The target is an ABM domain-containing protein from a marine metagenome.

Target sequence: MSVMVTVEFPLQPGKRDEFIGLLREALKDTRAYDGNESVDTLVEHGDTSVLLIEKWQTAEHHKAYHQWRIDTGLGELIGPFVSGAPIVRYFDSNIA

Starting nanobody, numbered sequentially along the chain: EVQLVESGGGLVQTGGSLRLSCTASGSFFDANIAGWYRQVPGTQYELVAGILGSSFIVYEDSVKGRFTISRDNAKNTLYLQMNSLKPEDTGMYYCAGGWRGSRSLSWGQGTQVTVSS

A model of the two together, with the target as the first chain:
């Protein structure tokens, strides 16, 4: 049963293009990680944030991936580009 | 796990240069993240410069334009060229890398950089 995950990165001013370049490289490993099904990258109008919309087999797959990123240092690399901690949320799909 | 050994630290005057080297037992091209970190006594580690994947480079703002990170495949070595050094650059510098499949960063023992007035 797939789960949708959002990750929001609040951006420092003027950092959008460089941060997208970082994500283009980083998301190669994300898409290859056990349980990932897809990742879409969205940029908020006004360049104030980047939103990743991700599909994962389970929330546990994403939590393992997220811990791996923390443990292997990605947080320090994104620091110059973000104005605050990334926001991670988990969603089940429903028909409205 | 991967062993990392730093060298090249030392005492230098303001405005001087140093080149740090880090040799790894695993290939740096296999590293997802490779970089240099520093710790000023009594503070947390901070990233100085890093390479993500094959070629994406990140610098801390305070070193941008003064420091250059690079790596040499033939020597399996990561470098940090530090120019225009300032007293606030004083600290212990660590090489670190995260290899795909590893659970955490591998760290070297550190090399001291001291910049005098």

All structures and binding effects described here are computed, and none has been measured.

Q: With the starting nanobody as the template, what comes of changing Leu52 to Pro, Gly53 to Ala, Ser54 to Asn and Arg103 to Met?

A: The variant is predicted to be severely damaging, and it has no reliable binding pose. In the template, Leu52 of CDR2 lies against target Leu22, Glu25, Ala26, Leu74 and Leu77, while the other changed residues only graze the target. Proline may spoil that largely hydrophobic fit, although no single change can be blamed.

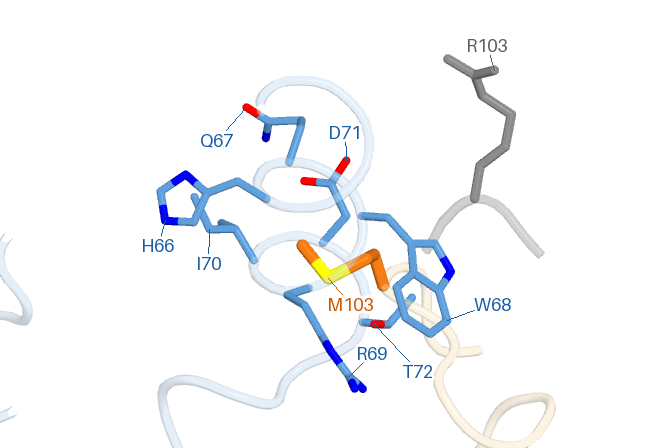
Arg103 to Met near target Asp71 and Thr72, with the variant laid onto the template's pose, the old side chain gray, the new one orange and target residues blue. Here and below, any dashes link polar atoms that lie close in one sampled model; the description keeps to bonds found in a majority of the models.

Q: How does the nanobody fare with Ser54 to Glu and Ser104 to Thr?

A: The pair is predicted to be tolerated, and the template stays. Both serines were peripheral. Glu54 forms a backbone hydrogen bond with target Glu25, and Thr104 rests on target Asp71. These gains may be offset in the framework, where Asp61 and Lys64 lose their salt bridges to target Lys15 and Glu18.

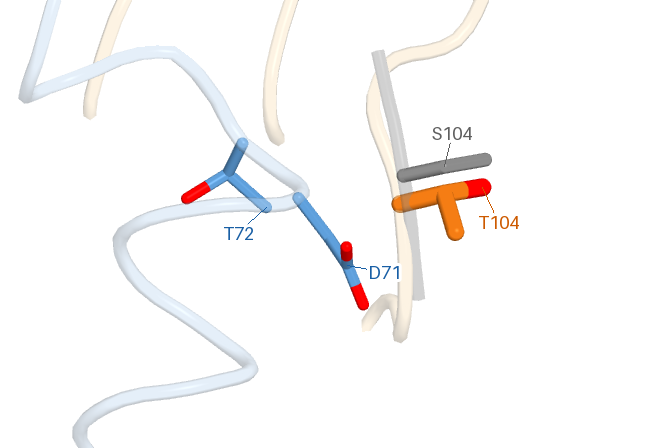
Ser104 to Thr beside target Asp71 and Thr72.

Q: What does Leu105 to Met do in CDR3?

A: The modelled interface is about as good as before, so the change is not kept. Methionine preserves the backbone hydrogen bond to target Asp71 and the packing on Thr72, giving up only target Gly73. The two hydrophobic side chains seem interchangeable here.

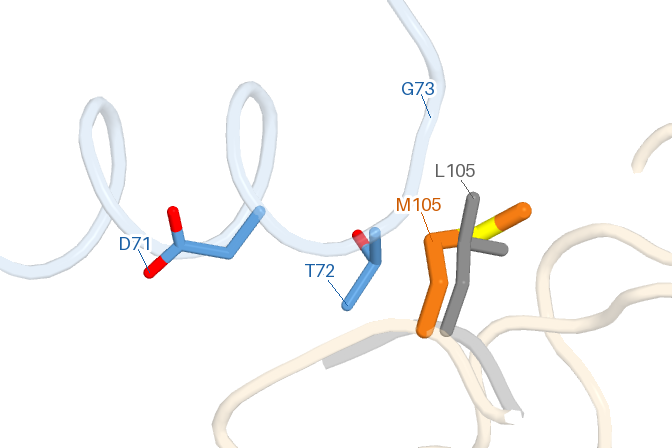
Leu105 to Met beside target Asp71, Thr72 and Gly73.

Q: What is the effect of Asn32 to Phe with Leu105 to Arg?

A: This variant outperforms in silico and becomes the template. In CDR1, Asn32 touched target Trp68, whereas the larger phenylalanine also covers Thr72. Arg105 retains leucine's contacts and adds a salt bridge to target Glu76. Broader packing and charge pairing are both plausible contributors.

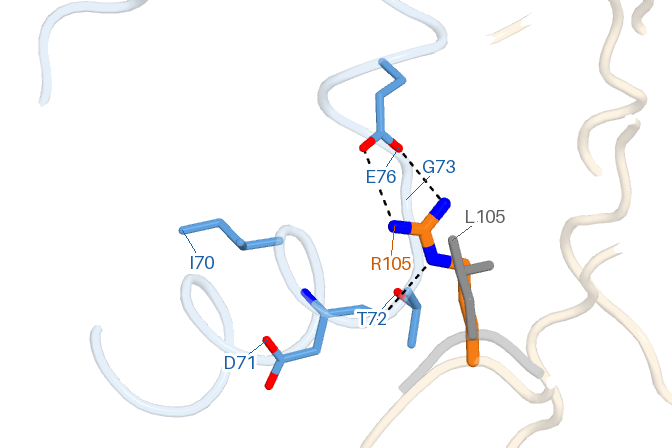
Leu105 to Arg with target Asp71, Thr72, Gly73 and Glu76.

Q: How about Phe56 to Leu with Arg105 to Gly?

A: The modelled interface deteriorates sharply, and the template is retained. Phe56 of CDR2 lay along target Glu18, Gly21 and Leu22, but leucine reaches only Leu22 and Glu25. Gly105 loses the salt bridge to target Glu76 and the hydrogen bond to Asp71. Either change could be responsible.

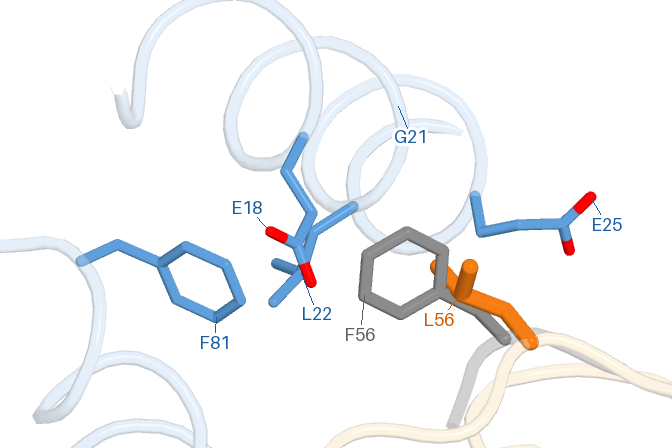
Phe56 to Leu near target Glu18, Gly21, Leu22 and Glu25.

Q: What happens with Arg105 to Gly alone?

A: It is predicted to diminish binding greatly and is discarded. Glycine merely brushes target Asp71 and Thr72, and the nanobody's Ile33, Leu52 and Val58 lose contact with target Gly73, Leu74 and Pro80, respectively. Even the backbone hydrogen bond disappears, suggesting that a substantial side chain at 105 helps seat CDR3.

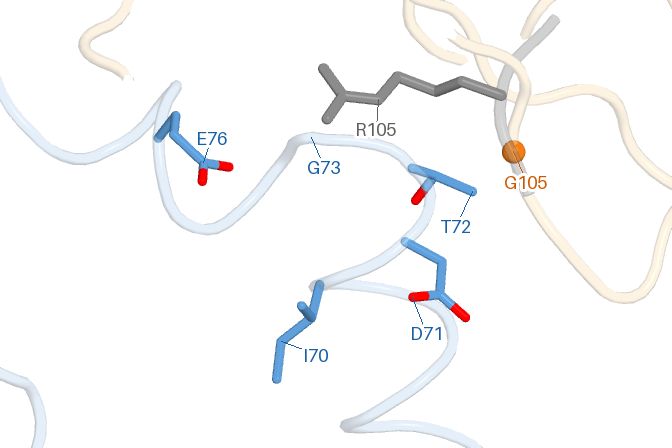
Arg105 to Gly with target Asp71, Thr72, Gly73 and Glu76.

Q: What follows from Ile33 to Ala with Phe56 to Leu?

A: The variant underperforms badly in silico and is dropped. Ile33 of CDR1 sat against target Gly73 and Leu77, while alanine scarcely reaches Leu77. Leu56 holds only target Leu22, and the nanobody's Leu52 slips off target Leu77. Shrinking both side chains probably leaves the hydrophobic patch poorly covered.

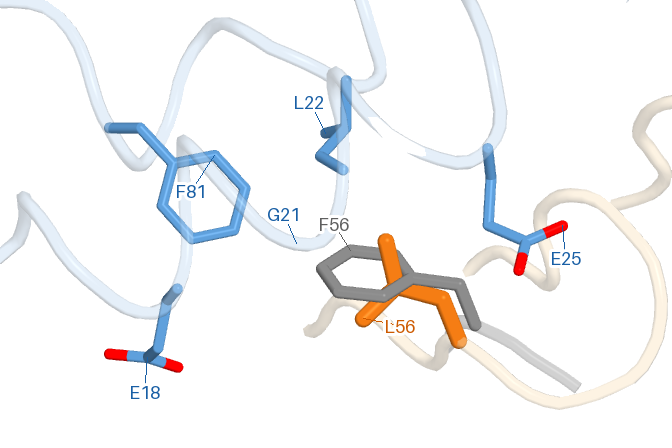
Phe56 to Leu near target Glu18, Gly21 and Leu22.

Q: How do Phe32 to Tyr and Arg105 to Leu perform together?

A: They are predicted to be highly damaging, with no dependable pose, so the template stands. Leucine cannot pair with target Glu76, and tyrosine brings a hydroxyl to the ring that lay on target Trp68 and Thr72. Yet the starting nanobody bound in the model with Leu105, so the contacts do not explain a loss this large.

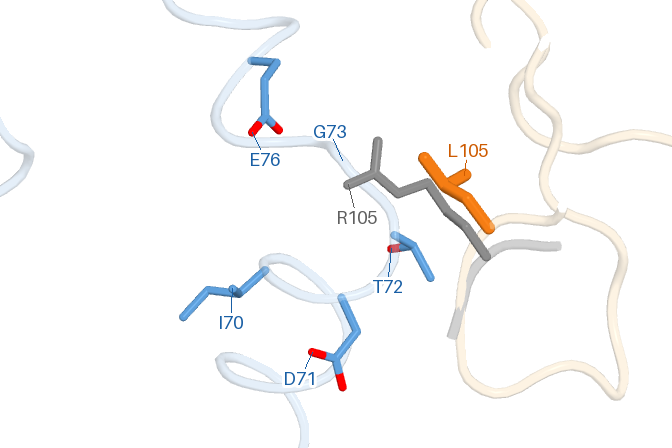
Arg105 to Leu near target Asp71, Thr72 and Glu76.

Q: What about Ile33 to Asn, Gly53 to Asp, Phe56 to Trp and Arg105 to Lys?

A: The variant falls far below the template in silico, lacks a credible pose and is set aside. Asn33 puts a polar group where isoleucine met target Leu77, and Asp53 brings negative charge near target Glu25. Either could be costly, and the larger ring at 56 and shorter cation at 105 cannot be judged separately.

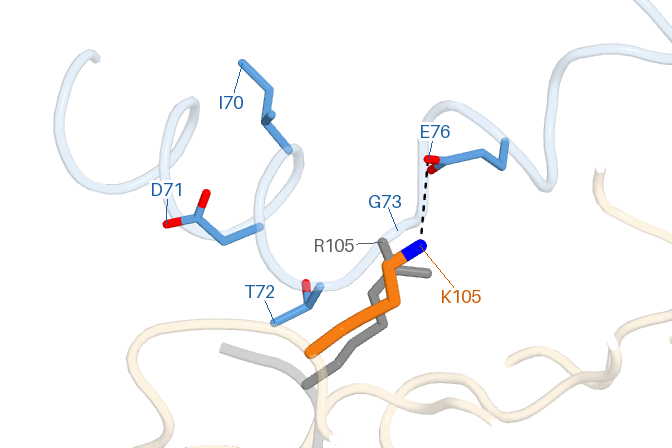
Arg105 to Lys near target Asp71, Thr72 and Glu76.

Q: What does Gly98 to Ala do in CDR3?

A: It is predicted to boost binding and joins the template. Gly98 had no lasting contact with the target, whereas alanine packs against target Thr72. The added methyl group probably fills a small gap, and it may also make the loop less flexible.

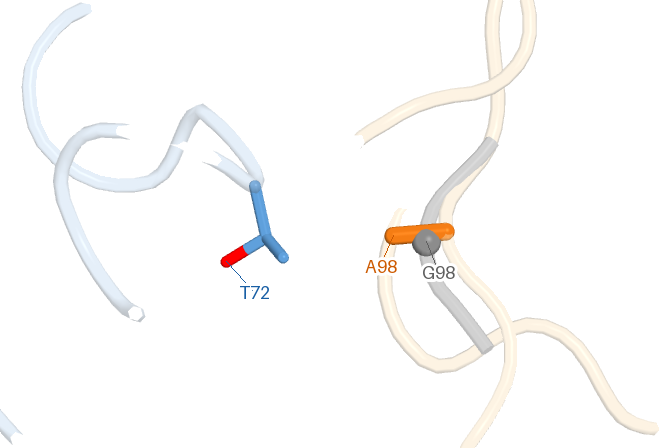
Gly98 to Ala beside target Thr72.

Q: What is the result of Phe32 to Tyr with Tyr59 to Phe?

A: The pair is predicted to be roughly neutral and is not adopted. The ring at 32 stays on target Trp68 but trades Thr72 for Asp29. Position 59 only skims target Pro80 with either residue, so its hydroxyl appears dispensable.

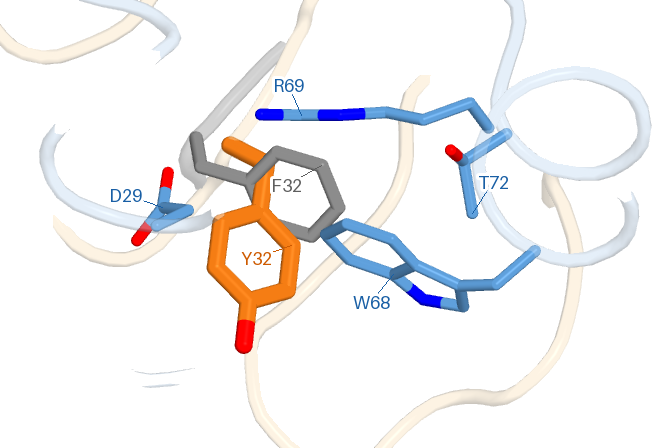
Phe32 to Tyr among target Asp29, Trp68 and Thr72.

Q: How does the nanobody respond to Leu52 to Lys with Phe56 to Ile?

A: The modelled interface deteriorates drastically, leaving no trustworthy pose, and the template is unchanged. Although target Glu25 is nearby, lysine would carry a charge into the space among target Leu22, Leu74 and Leu77. Isoleucine also removes the flat ring that covered target Gly21. Both are plausible causes.

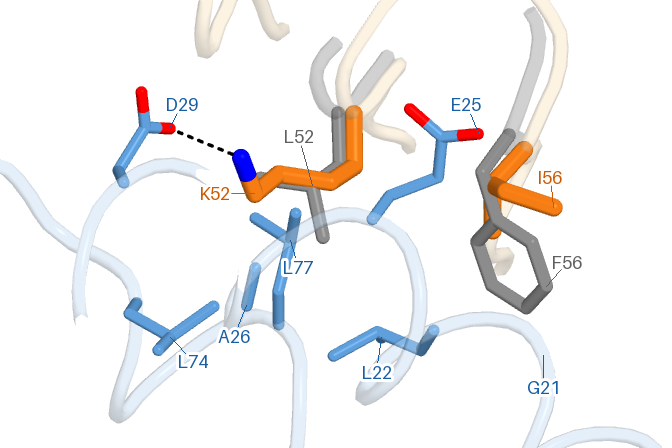
Leu52 to Lys and Phe56 to Ile near target Gly21, Leu22, Glu25, Leu74 and Leu77.

Q: What comes of Phe32 to Ile, Ser54 to Thr, Phe56 to Trp and Ser102 to Gly?

A: This variant underperforms in silico and is not carried forward. The changed positions keep their target partners: Ile32 meets Trp68 and Thr72, Thr54 grazes Glu25, Trp56 lies along Glu18, Gly21 and Leu22, and Gly102 keeps a backbone hydrogen bond to Trp68. The nanobody's Val58 loses target Leu77, but the contacts otherwise offer little explanation.

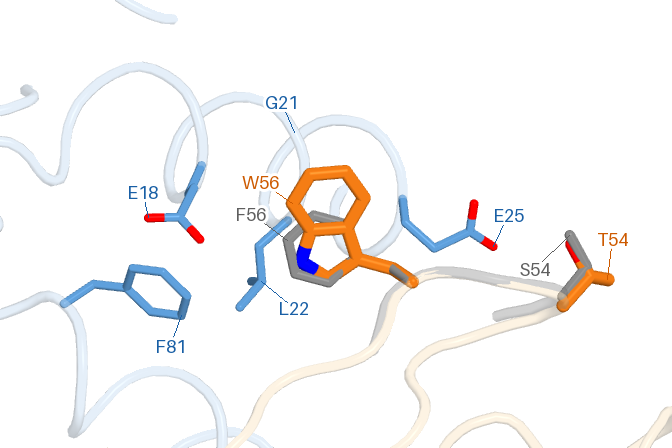
Phe56 to Trp and Ser54 to Thr near target Glu18, Gly21, Leu22 and Glu25.

Q: What is the effect of Ile57 to Val in CDR2?

A: The change is predicted to be tolerated, and the template keeps isoleucine. Both residues make only glancing contact with target Glu18, so trimming a methyl group probably removes nothing the interface uses.

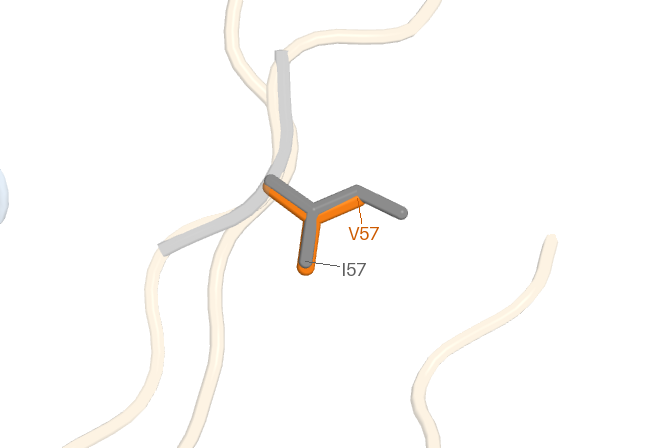
Ile57 to Val, with no target residue close enough to be drawn.

Q: How do Gly53 to Ser and Val58 to Ile fare?

A: Together they are predicted to diminish binding steeply, and neither is kept. Val58 fitted against target Leu77, Pro80 and Phe81, while isoleucine gains Leu22 and loses Pro80. Ser53, like glycine, hardly meets target Glu25. Crowding at 58 or a strained CDR2 backbone without glycine could be the cause.

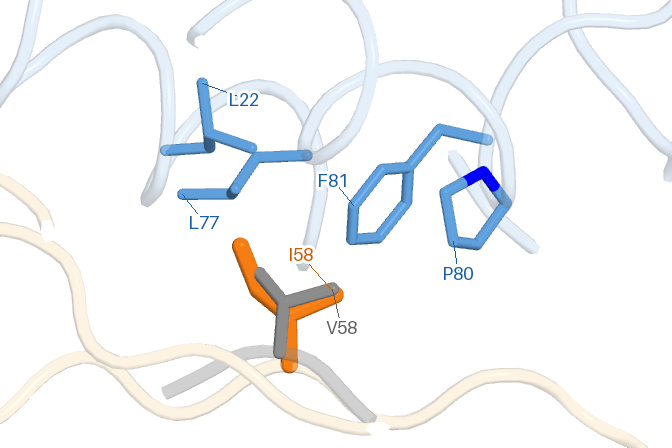
Val58 to Ile among target Leu22, Leu77, Pro80 and Phe81.

Q: What happens with Ala34 to Leu, Ser54 to Glu, Ser102 to Arg and Ser104 to Thr?

A: The combination is predicted to be advantageous and becomes the template. Thr104 now packs on target Asp71, Arg102 keeps the backbone hydrogen bond to target Trp68, Glu54 stays peripheral and Leu34 has no steady target contact. The changes at 54 and 104 were neutral on an earlier template, which hints at a role for the others. Leu34 might support the loops and Arg102 might suit the acidic surroundings, but the contacts establish neither.

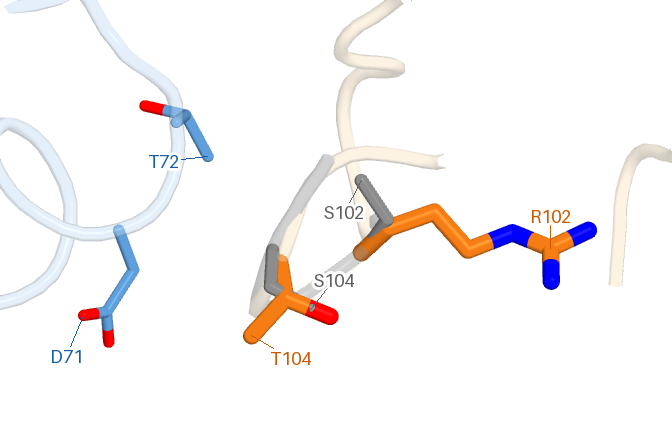
Ser102 to Arg and Ser104 to Thr near target Asp71 and Thr72.

Q: What does Tyr59 to Leu do?

A: The variant performs on a par with the template in silico and is not adopted. Leucine gives up tyrosine's faint contact with target Pro80, suggesting that the interface needs no aromatic ring here.

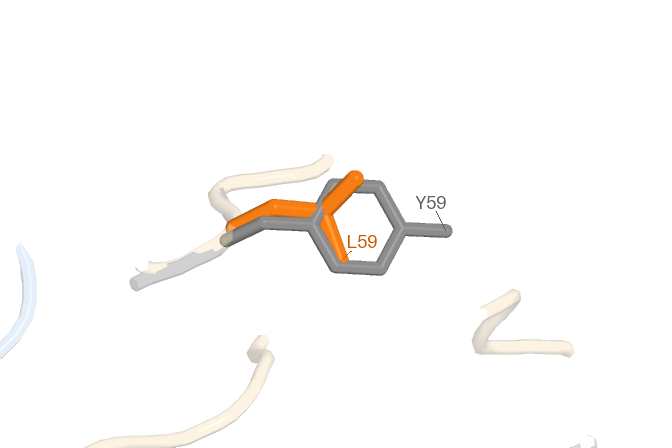
Tyr59 to Leu, with no target residue near enough to be shown.

Q: How does Phe32 to Tyr fare alone?

A: The modelled interface holds steady, and phenylalanine stays. Tyrosine keeps the packing on target Trp68 and Thr72 and adds a hydrogen bond to Thr72, while the nanobody's Thr104 loses target Asp71. The ring seems to do the useful work, with no net benefit from the hydroxyl.

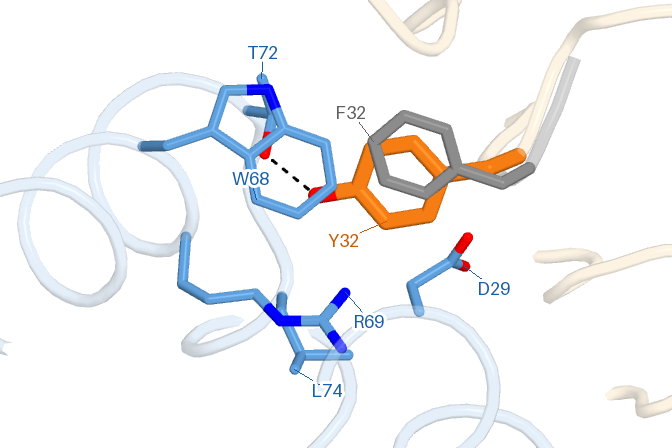
Phe32 to Tyr among target Asp29, Trp68 and Thr72.

Q: What follows from Thr104 to Lys?

A: It is predicted to leave binding about the same and is not kept. Lysine rests on target Asp71 as threonine did, without forming a salt bridge. An opposite charge nearby is apparently not enough to bring a gain.

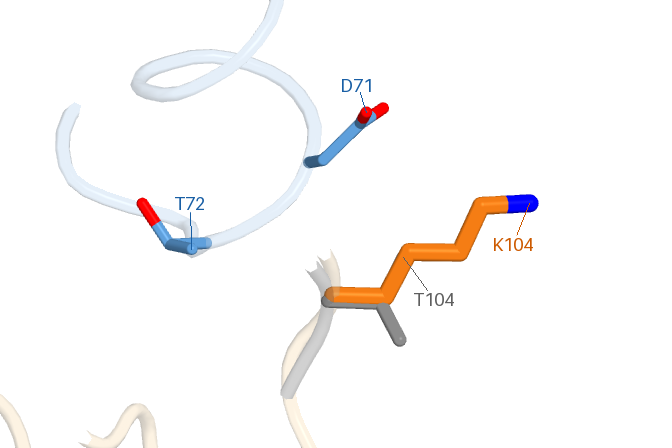
Thr104 to Lys beside target Asp71 and Thr72.

The best design carries Asn32 to Phe, Ala34 to Leu, Ser54 to Glu, Gly98 to Ala, Ser102 to Arg, Ser104 to Thr and Leu105 to Arg. It far outperforms the starting nanobody in silico, and its interface is modelled with confidence.

Final sequence: EVQLVESGGGLVQTGGSLRLSCTASGSFFDAFILGWYRQVPGTQYELVAGILGESFIVYEDSVKGRFTISRDNAKNTLYLQMNSLKPEDTGMYYCAGAWRGRRTRSWGQGTQVTVSS

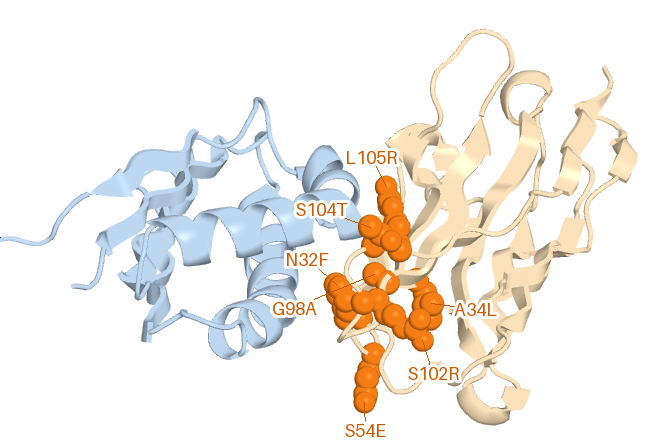
The whole final complex, with the target pale blue, the nanobody pale orange and side chains that differ from the start as orange spheres.

The predictions favor a hydrophobic center against the target's helices. The nanobody's Ile33, Leu47, Leu52 and Val58 gather around target Leu77, with Leu52 also covering target Leu22 and Leu74, and Phe56 lying across target Gly21. Beside this patch, they favor an aromatic ring at 32 against target Trp68 and a small methyl group at 98 against target Thr72.

At the rim, the favored design pairs Arg105 with target Glu76, Arg100 with target Asp29 and Asp61 with target Lys15, while Tyr37 hydrogen-bonds to target Glu76. Nanobody positions 57, 59 and 104 accept the substitutions tried.

The clearest thing to avoid is glycine at 105. The predictions also disfavor variants that shrink Ile33 or make it polar, put proline or a charge at 52, replace Gly53 or Phe56, or enlarge Val58, though each of these was tested only alongside other changes.